# Mutating a nanobody against an Acinetobacter PAAR domain-containing protein

The target, a PAAR domain-containing protein from Acinetobacter: MNSFMQQSHKQMKTIIGNIMAKPNFLKDLTFQDLQNLTDDEKAQLLEAEQLYNQQKPKSIYLLAVNGSKTKNGGLVRTLSNNYQLEGVSIACVGDEVLYADGTTSKIISGAGEAYFIDGRAAALVGSRVENGDEVVDTTLYSHTIVLYDDQPKPQNFLNHD

The starting nanobody, numbered sequentially rather than by an antibody scheme: QVQLVESGGGLVQAGGSLRLSCAASERTFSSYFMGWFRQAPGKEREFVAAIDWSGGSTDYADSVKGRFTISRDNNKNTISLQMNSLKPEDTAVYYCAASKSIGGGRYSDSYDHWGQGTQVTVSS

The predicted pose of the binder on its target:
């Protein structure tokens, strides 16, 4: 039986456990310890912190945009003062949803205090519409709102009541 | 991947000013939410300031509000932190950070890319 292989598996499990535990990141080190680190060691600690944060429990929310669809067949239309990302205008609370019959209704919930654009909360996939409809899609998936389970919930996040 | 390089740190007397700069290597810099964090000896890394993808929305820690100003120049792929009325408690390593995702702006977990830091020392 190869005891070296068993010992290597134990070492691998310990290394993985240390990555998954809260390791000593750059933010946890003293100035003296920081001065003793090489550039490579700093890069390793930054990468470890990034991996640790990527694995933390979280919820990911997509931004509603001009042309986002609603559950009941509406289309989101942004106001002209809306900010653009990658060529699409980001929708906000107060923007209109247009229906094929010519009627409109307004988006009434969004990101709350997590993200404002010119004083209005950004709208999300999942934002409610005053007529009872809901935004259900987007064309912008590269820019998101991420809420970690261990952080306080932003005020008015997808909450109308 | 985006690379971030901070500059402008140094030694300054209390009451003085410094301007930190962070240069980004990627052409799509305007697609990043940007922040400044700092870490003092024996302290946890703390939020300083953040600026959204366009520069239209900013946020500041209470301890620096009114004294520090974050700005961005998407044509030069830079963000800056103007630090006025500096105090000894502002002494720290300052880090520039970037993400395509907003996680509340104040939470270091939200940022995917970090610079290596620049030292600011404020003498009394």
């Amino acid at each position: 039986m190869n005891s070296f292989m068993q010992q290597s598996h134990k070492q691998m499990k310990t290394i993985i456990g240390n990555i998954m535990a809260k390791p000593n990141f750059l933010k946890d080190l003293t100035f003296q310890d920081l001065q003793n680190l090489t550039d490579d060691e700093k890069a390793q600690l930054l990468e470890a912190e990034q991996l640790y944060n990527q694995q933390k429990p979280k919820s990911i929310y997509l931004l509603a945009v001009n042309g986002s669809k609603t559950k009941n067949g509406g289309l989101v239309r942004t106001l002209s003062n809306n900010y653009q990302l990658e060529g699409v205008s980001i929708a906000c609370v107060g923007d209109e949803v247009l229906y094929a019959d010519g009627t409109t209704s307004k988006i009434i919930s969004g990101a709350g205090e997590a993200y404002f654009i010119d004083g209005r909360a950004a709208a999300l996939v999942g934002s409610r519409v005053e007529n009872g409809d809901e935004v259900v899609d987007t064309t912008l998936y590269s820019h998101t709102i991420v809420l970690y389970d261990d952080q306080p919930k932003p005020q008015n996040f997808l909450n109308h009541d | 991947q985006v690379q971030l390089v901070e500059s402008g740190g140094g030694l300054v007397q209390a009451g003085g000013s410094l301007r930190l700069s962070c240069a980004a290597s990627e052409r799509t810099f305007s697609s990043y939410f940007m922040g400044w964090f700092r870490q003092a000896p024996g302290k946890e890394r703390e939020f300083v300031a953040a600026i959204d993808w366009s520069g239209g929305s900013t946020d500041y820690a209470d301890s620096v509000k009114g004294r520090f100003t974050i700005s961005r120049d998407n044509n030069k792929n830079t963000i800056s932190l103007q630090m006025n009325s500096l105090k000894p408690e502002d002494t720290a390593v300052y880090y520039c950070a970037a993400s395509k995702s907003i996680g509340g702006g104040r939470y270091s977990d939200s940022y995917d890319h970090w610079g290596q830091g620049t030292q600011v020392t404020v003498s009394s």

All structures and changes in binding described here were predicted, not measured.

## D52->F, W53->M and S101->L

In the binder's CDR2, D52 grazed target Y115, and W53 packed against target L63, L85, Y115 and H143. In CDR3, S101 hydrogen-bonded to target T144 and touched V146.

Incorporating the three mutations was predicted to reduce affinity, so the starting design remained the parent. No reliable pose emerged. Losing the broad tryptophan ring may have mattered, but the mutations were not separated.

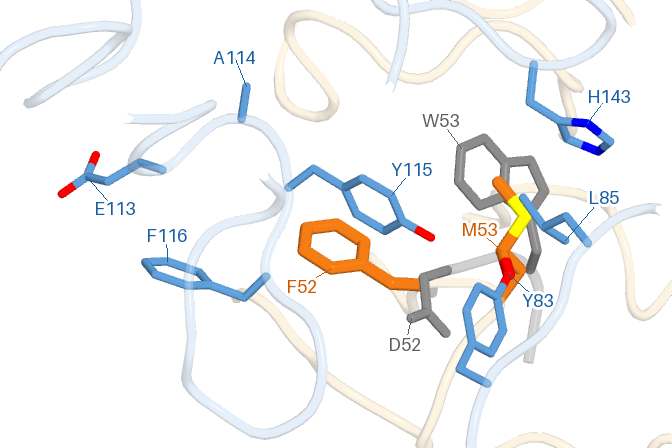
W53->M and D52->F near target L85, Y115 and H143, with old side chains gray, new ones orange and target residues blue. The close-ups each come from a single predicted structure, whose polar contacts are dashed; the text counts only contacts that most of the models share.

## S57->Y

Binder S57, in CDR2, only brushed target F116. When tyrosine replaced it, predicted binding stayed about flat, and the parent was kept. The ring packed against target Y115 and F116, a reminder that added contact need not improve a design.

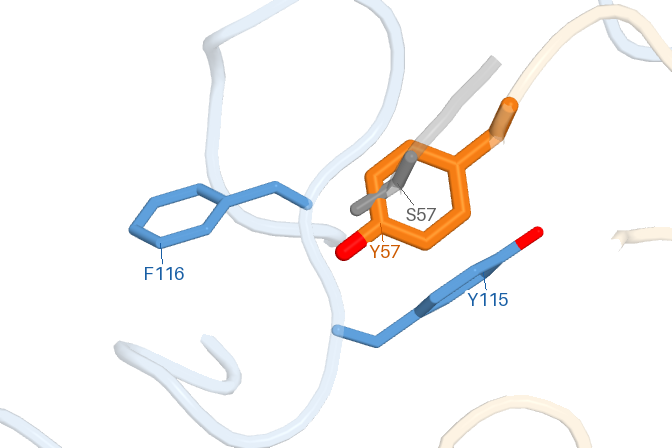
S57->Y beside target Y115 and F116.

## G104->Y

Binder G104, in CDR3, made slight contact with target V146. Applied to this binder, G104->Y was predicted to benefit binding, and the mutant became the parent.

The tyrosine hydrogen-bonded to target E113 and packed against E113, A114 and P154. Elsewhere, binder D52 gained a hydrogen bond and packing with target Y115 as binder I102 lost its contact there, and framework Q39 bonded to the backbone of target L29. Tyrosine probably suited this site because it offers both a packing surface and a hydroxyl for the nearby glutamate, whereas glycine has neither.

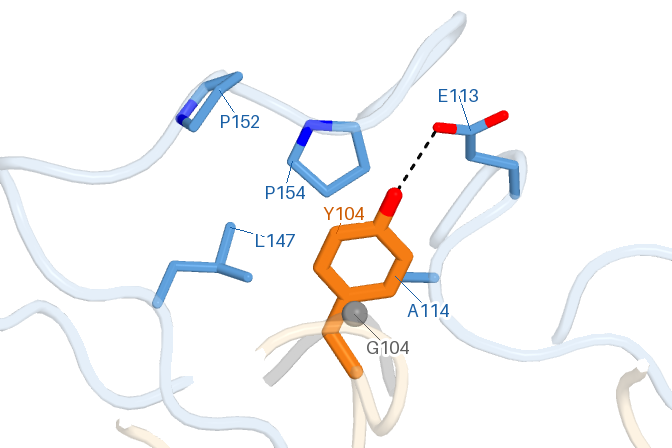
G104->Y among target E113, A114 and P154.

## S54->F

Binder S54, in CDR2, hydrogen-bonded to and packed against target Y83. Relative to the parent, predicted binding was essentially unchanged, and the mutation was set aside. F54 lay against target Y83, Q84, L85 and I90, so the broader packing may simply have offset the lost hydrogen bond.

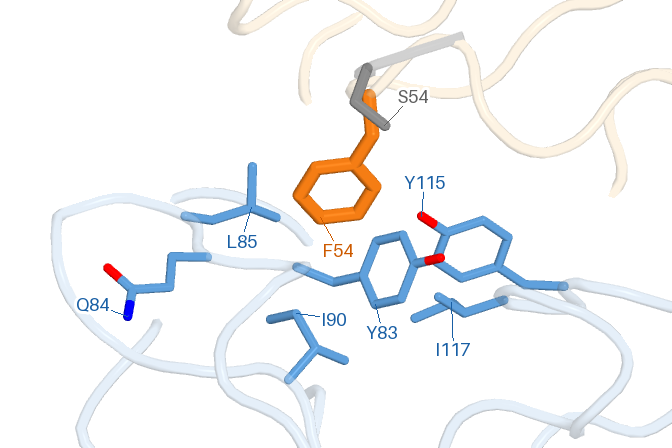
S54->F near target Y83, Q84, L85 and I90, with the old binder laid onto the new pose.

## D52->G, S108->Y and D109->G

Binder D52 hydrogen-bonded to and packed against target Y83 and Y115. In CDR3, S108 grazed target K27, while D109 formed salt bridges with target K27 and K56, though it also lay near the like-charged D150.

These mutations were expected to weaken the complex and were dropped. Y108 packed on target K27, but G52 made no steady contact and G109 only skimmed target N53 and Y148. Removing both carboxylates probably cost more than the new ring supplied, and the glycines may also have loosened the loops.

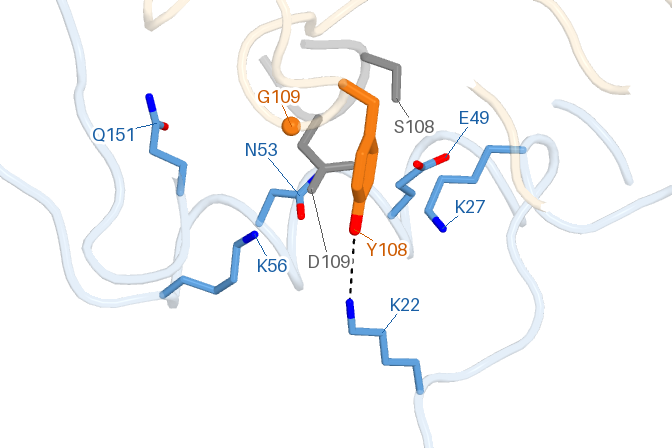
D109->G and S108->Y near target K27, N53 and K56.

## S101->I

In this parent, binder S101 lightly touched target T144 and V146. Incorporating isoleucine left predicted affinity about the same, so serine stayed. I101 packed against both residues, suggesting that there was room here but little reward for hydrophobic bulk alone.

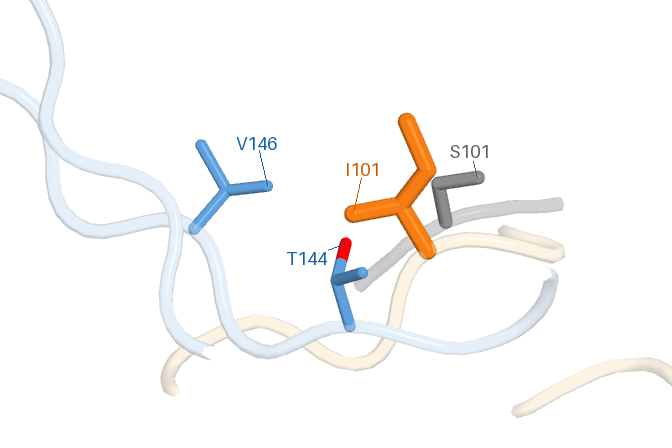
S101->I beside target T144 and V146.

## K100->R

Binder K100, in CDR3, barely reached target S142. With arginine in its place, predicted binding held roughly level, and the parent stood. R100 made the same marginal contact, as might be expected when one long, positive side chain replaces another.

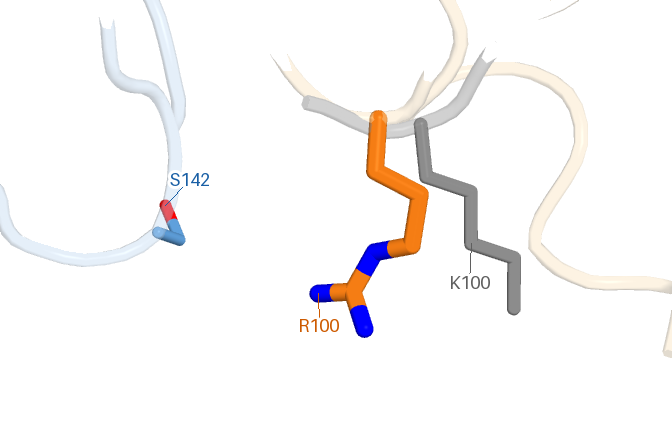
K100->R beside target S142.

## S54->D, G56->Y and G103->N

Binder S54 hydrogen-bonded to target Y83, which its CDR2 neighbor G56 grazed. In CDR3, G103 lay loosely against target A114, I145 and V146.

Together, the mutations were predicted to be detrimental to binding and were discarded. The mutant could not be placed with confidence, so contacts offered no explanation. One possibility is that a loop needed its glycine's small size or backbone freedom.

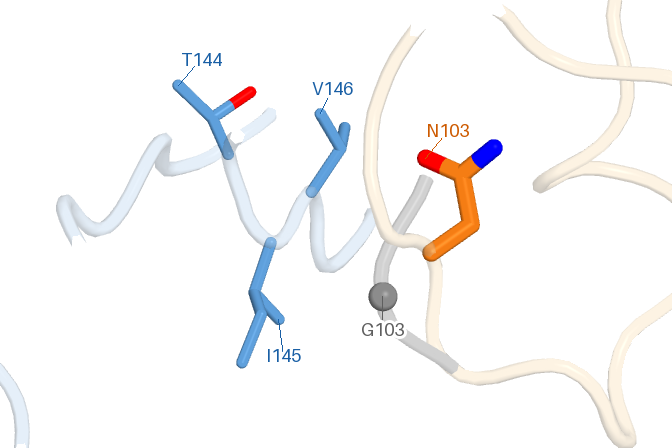
G103->N near target T144, I145 and V146.

## Y104->R and Y111->W

Binder Y104 hydrogen-bonded to target E113 and packed on E113, A114 and P154. Y111, also in CDR3, had no steady target contact.

Predicted binding deteriorated relative to the parent, which was retained. There was no trustworthy pose. Arginine might seem a natural partner for glutamate, but it may have replaced the ring's packing poorly, and W111 could also have disturbed the loop.

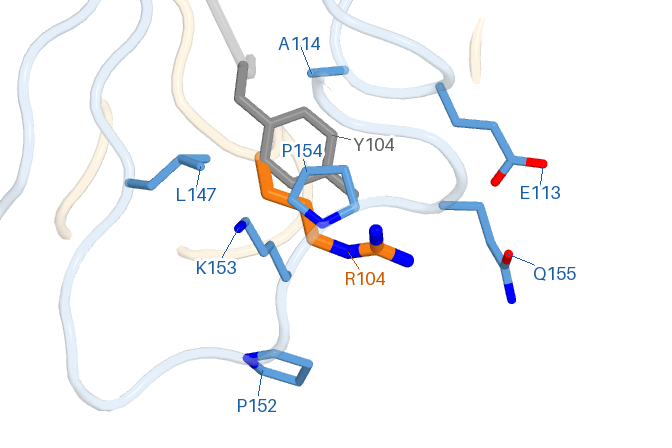
Y104->R near target E113, A114 and P154.

## S57->N, Y104->M and S110->L

Binder S57 hydrogen-bonded to the backbone of target F116, Y104 occupied its site by target E113, and S110, in CDR3, brushed target Y148 and Q151.

The mutant was expected to form a weaker complex and was not kept. N57 touched target I117, M104 packed on target Y115, and L110 made only glancing contacts. Gone were the tyrosine's hydrogen bond and binder D52's contacts with target Y115. This fitted a role for Y104 in seating the binder, without isolating it.

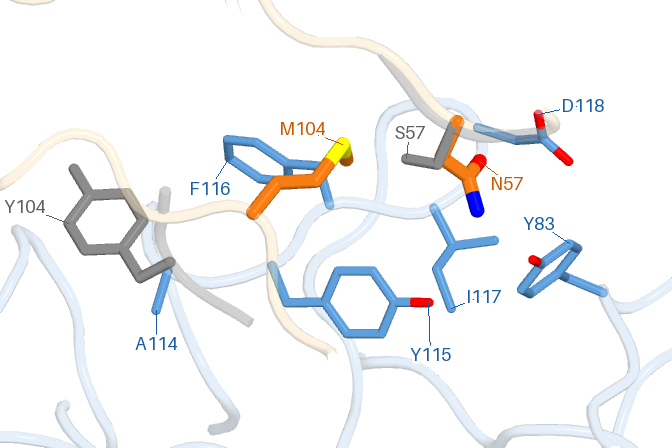
Y104->M and S57->N near target A114, Y115, F116 and I117, with the old binder laid onto the new pose.

## D52->E

Binder D52 hydrogen-bonded to target Y83 and Y115. Incorporating glutamate was predicted to reduce affinity, so aspartate stayed. No dependable pose was found. Because the charge was conserved, the extra methylene was the likely problem: the carboxylate may need a particular reach to meet the tyrosines.

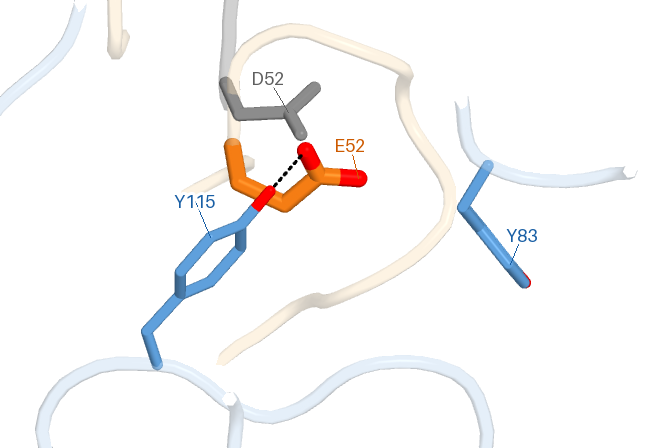
D52->E beside target Y83 and Y115.

## S57->Y and S110->R

Binder S57 bonded to the backbone of target F116, and S110 lay lightly against target Y148 and Q151. When both mutations were applied, predicted binding went down, and neither was kept.

Y57 packed on target Y115. R110 hydrogen-bonded to target Q151 and the V146 backbone and packed on L147 and Y148, but binder D109 lost its salt bridge to target K27. Since S57->Y had been neutral on the earlier parent, suspicion fell on the arginine, which may have disturbed its acidic neighbor.

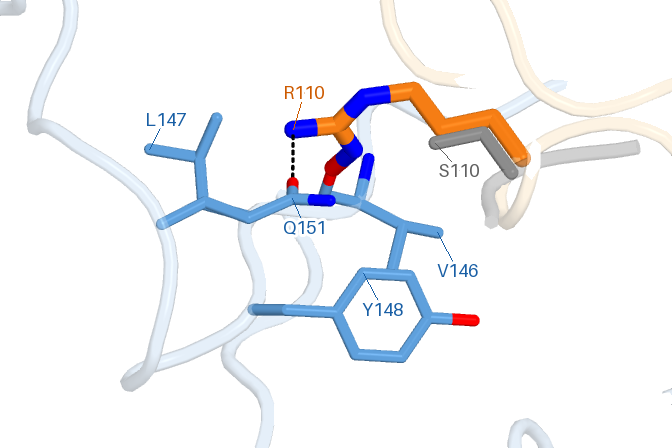
S110->R among target V146, L147, Y148 and Q151.

## I102->K and S110->R

Binder I102, in CDR3, only grazed target T144 in this parent, and S110 skimmed target Y148 and Q151. The pair of mutations was predicted to be strongly detrimental and was rejected.

No credible pose remained. In other models I102 packed against target Y115 and I145, so lysine may have put a charge into hydrophobic surroundings, adding to any cost of R110.

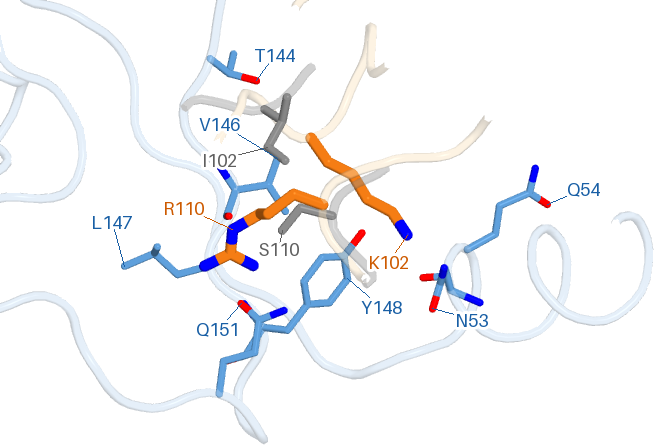
I102->K and S110->R near target T144, V146, Y148 and Q151, with the mutant laid onto the parent's pose.

## S57->F and K100->G

Binder S57 hydrogen-bonded to the backbone of target F116, while K100 scarcely touched target S142. Relative to the parent, predicted binding improved, and this mutant took its place.

F57 packed on target Y115 and F116, G100 made no steady contact, and binder I102 gained packing on target Y115 and I145. Tyrosine at 57 had reached the same rings without benefit, so aromatic contact alone was an incomplete explanation. The absent hydroxyl, or a CDR3 freed by glycine, may have contributed.

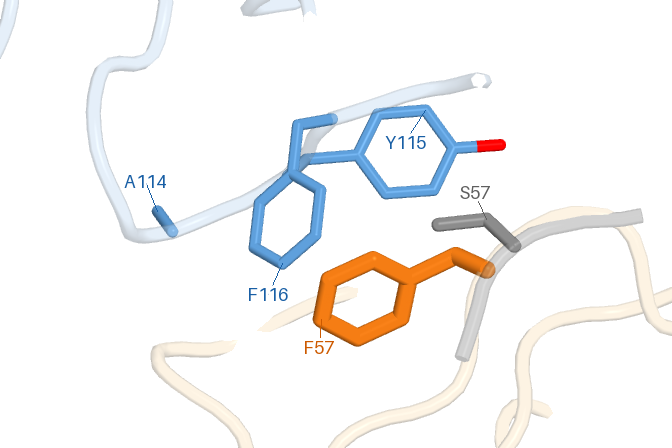
S57->F beside target A114, Y115 and F116.

## F33->L, G56->R and S110->Y

Binder F33, in CDR1, had no steady target contact. G56 brushed target Y83, F116 and I117, and S110 brushed target Y148 and Q151.

The mutations were expected to weaken the complex and were not carried forward. L33 made no steady contact either, but R56 formed a salt bridge with target D118, and Y110 packed along target V146 to Y148 and against Q151. Meanwhile, binder W53 lost target Y115 and H143, and binder I102 lost target I145. The new contacts may have come at the expense of the central fit.

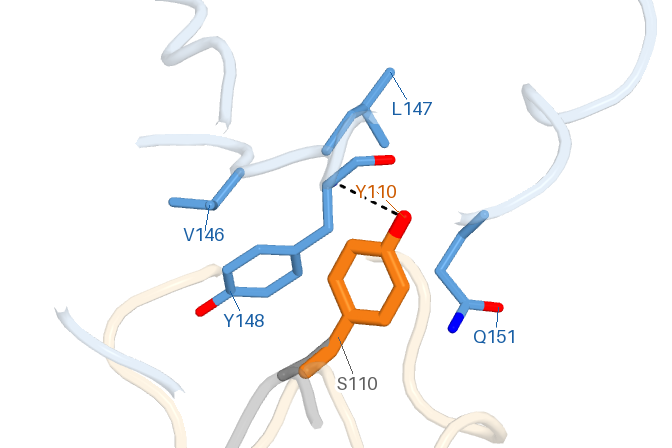
S110->Y among target V146, L147, Y148 and Q151.

## T58->D and Y104->R

Binder T58, in CDR2, grazed target F116, and Y104 packed on target A114 and P154. Incorporating both mutations was predicted to reduce affinity sharply, so the parent stayed. As before with R104, no convincing pose emerged. That again suggested the tyrosine mattered, although an aspartate beside target F116 could have added to the loss.

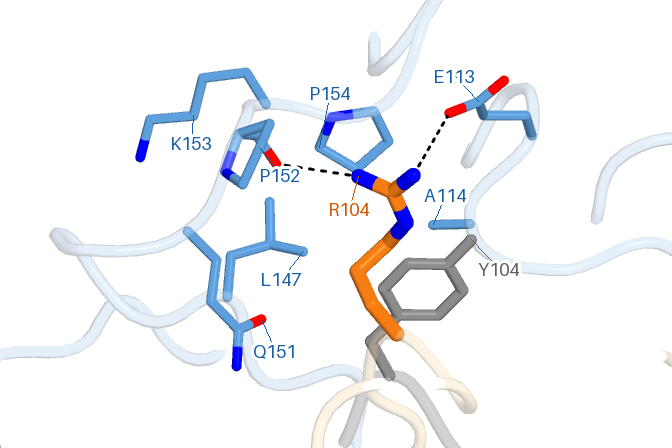
Y104->R near target E113, A114 and P154.

## Y32->F, S54->F and S101->Q

Binder Y32, in CDR1, had no steady target contact. S54 lightly touched target Y83, Q84 and L85, and S101 lightly touched target T144 and V146. When all three mutations were applied, predicted binding went up, and the mutant became the parent.

F32 packed on target L85, Y115 and H143, while binder W53 withdrew from the first two. F54 covered target Y83, Q84, L85, I90 and I117. Q101 hydrogen-bonded to target T144 and to the backbones of S142 and T144, and packed on V146. Binder G56 also gained a backbone hydrogen bond with target D118, though binder D52 lost its bond to target Y83.

Glutamine's long, polar side chain plausibly reached partners that serine and isoleucine could not. Still, no mutation could take sole credit, and S54->F alone had been neutral on an earlier parent.

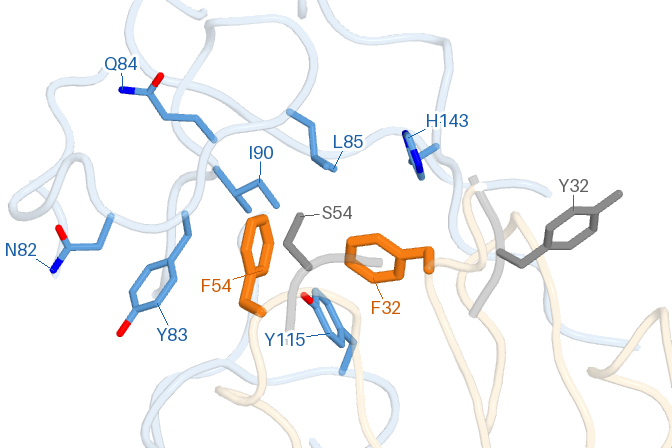
S54->F and Y32->F among target Y83, L85, I90, Y115 and H143.

## The resulting design

The best design overall carried Y32->F, S54->F, S57->F, K100->G, S101->Q and G104->Y. It was predicted to bind far better than the start, with moderate confidence in the modelled interface.

Its sequence: QVQLVESGGGLVQAGGSLRLSCAASERTFSSFFMGWFRQAPGKEREFVAAIDWFGGFTDYADSVKGRFTISRDNNKNTISLQMNSLKPEDTAVYYCAASGQIGYGRYSDSYDHWGQGTQVTVSS

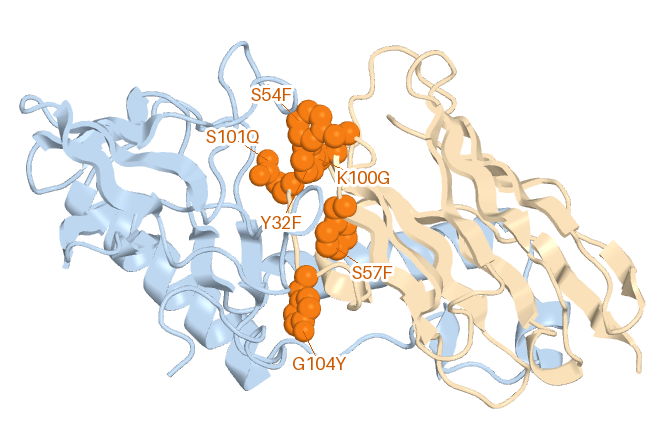
The final complex, with the target pale blue, the binder pale orange and side chains that differ from the start as orange spheres.

## What the predictions favored

The predictions favored aromatic residues at binder positions 32, 33, 54 and 57, covering the target surface around Y83, L85, Y115 and F116, with a short aspartate at 52 bonding to target Y115. Along target residues 142 to 146, they favored a polar glutamine at binder 101 and a hydrophobic I102, whose backbone paired with the target's. Tyrosine at binder 104, against target E113 and P154, was the only mutation to help on its own.

Binder D109 retained a salt bridge to target K56. The framework contributed too, with R45 pairing with target E49, and P41 and W114 packing on target F31 and L46.

The clearest change to avoid was lengthening binder D52. Replacing Y104, removing D109's charge, putting lysine at 102 or enlarging G56 or S110 also accompanied weaker predicted binding, though always alongside other mutations. Extra contacts were often not enough, and seemed to help only when they suited the rest of the interface.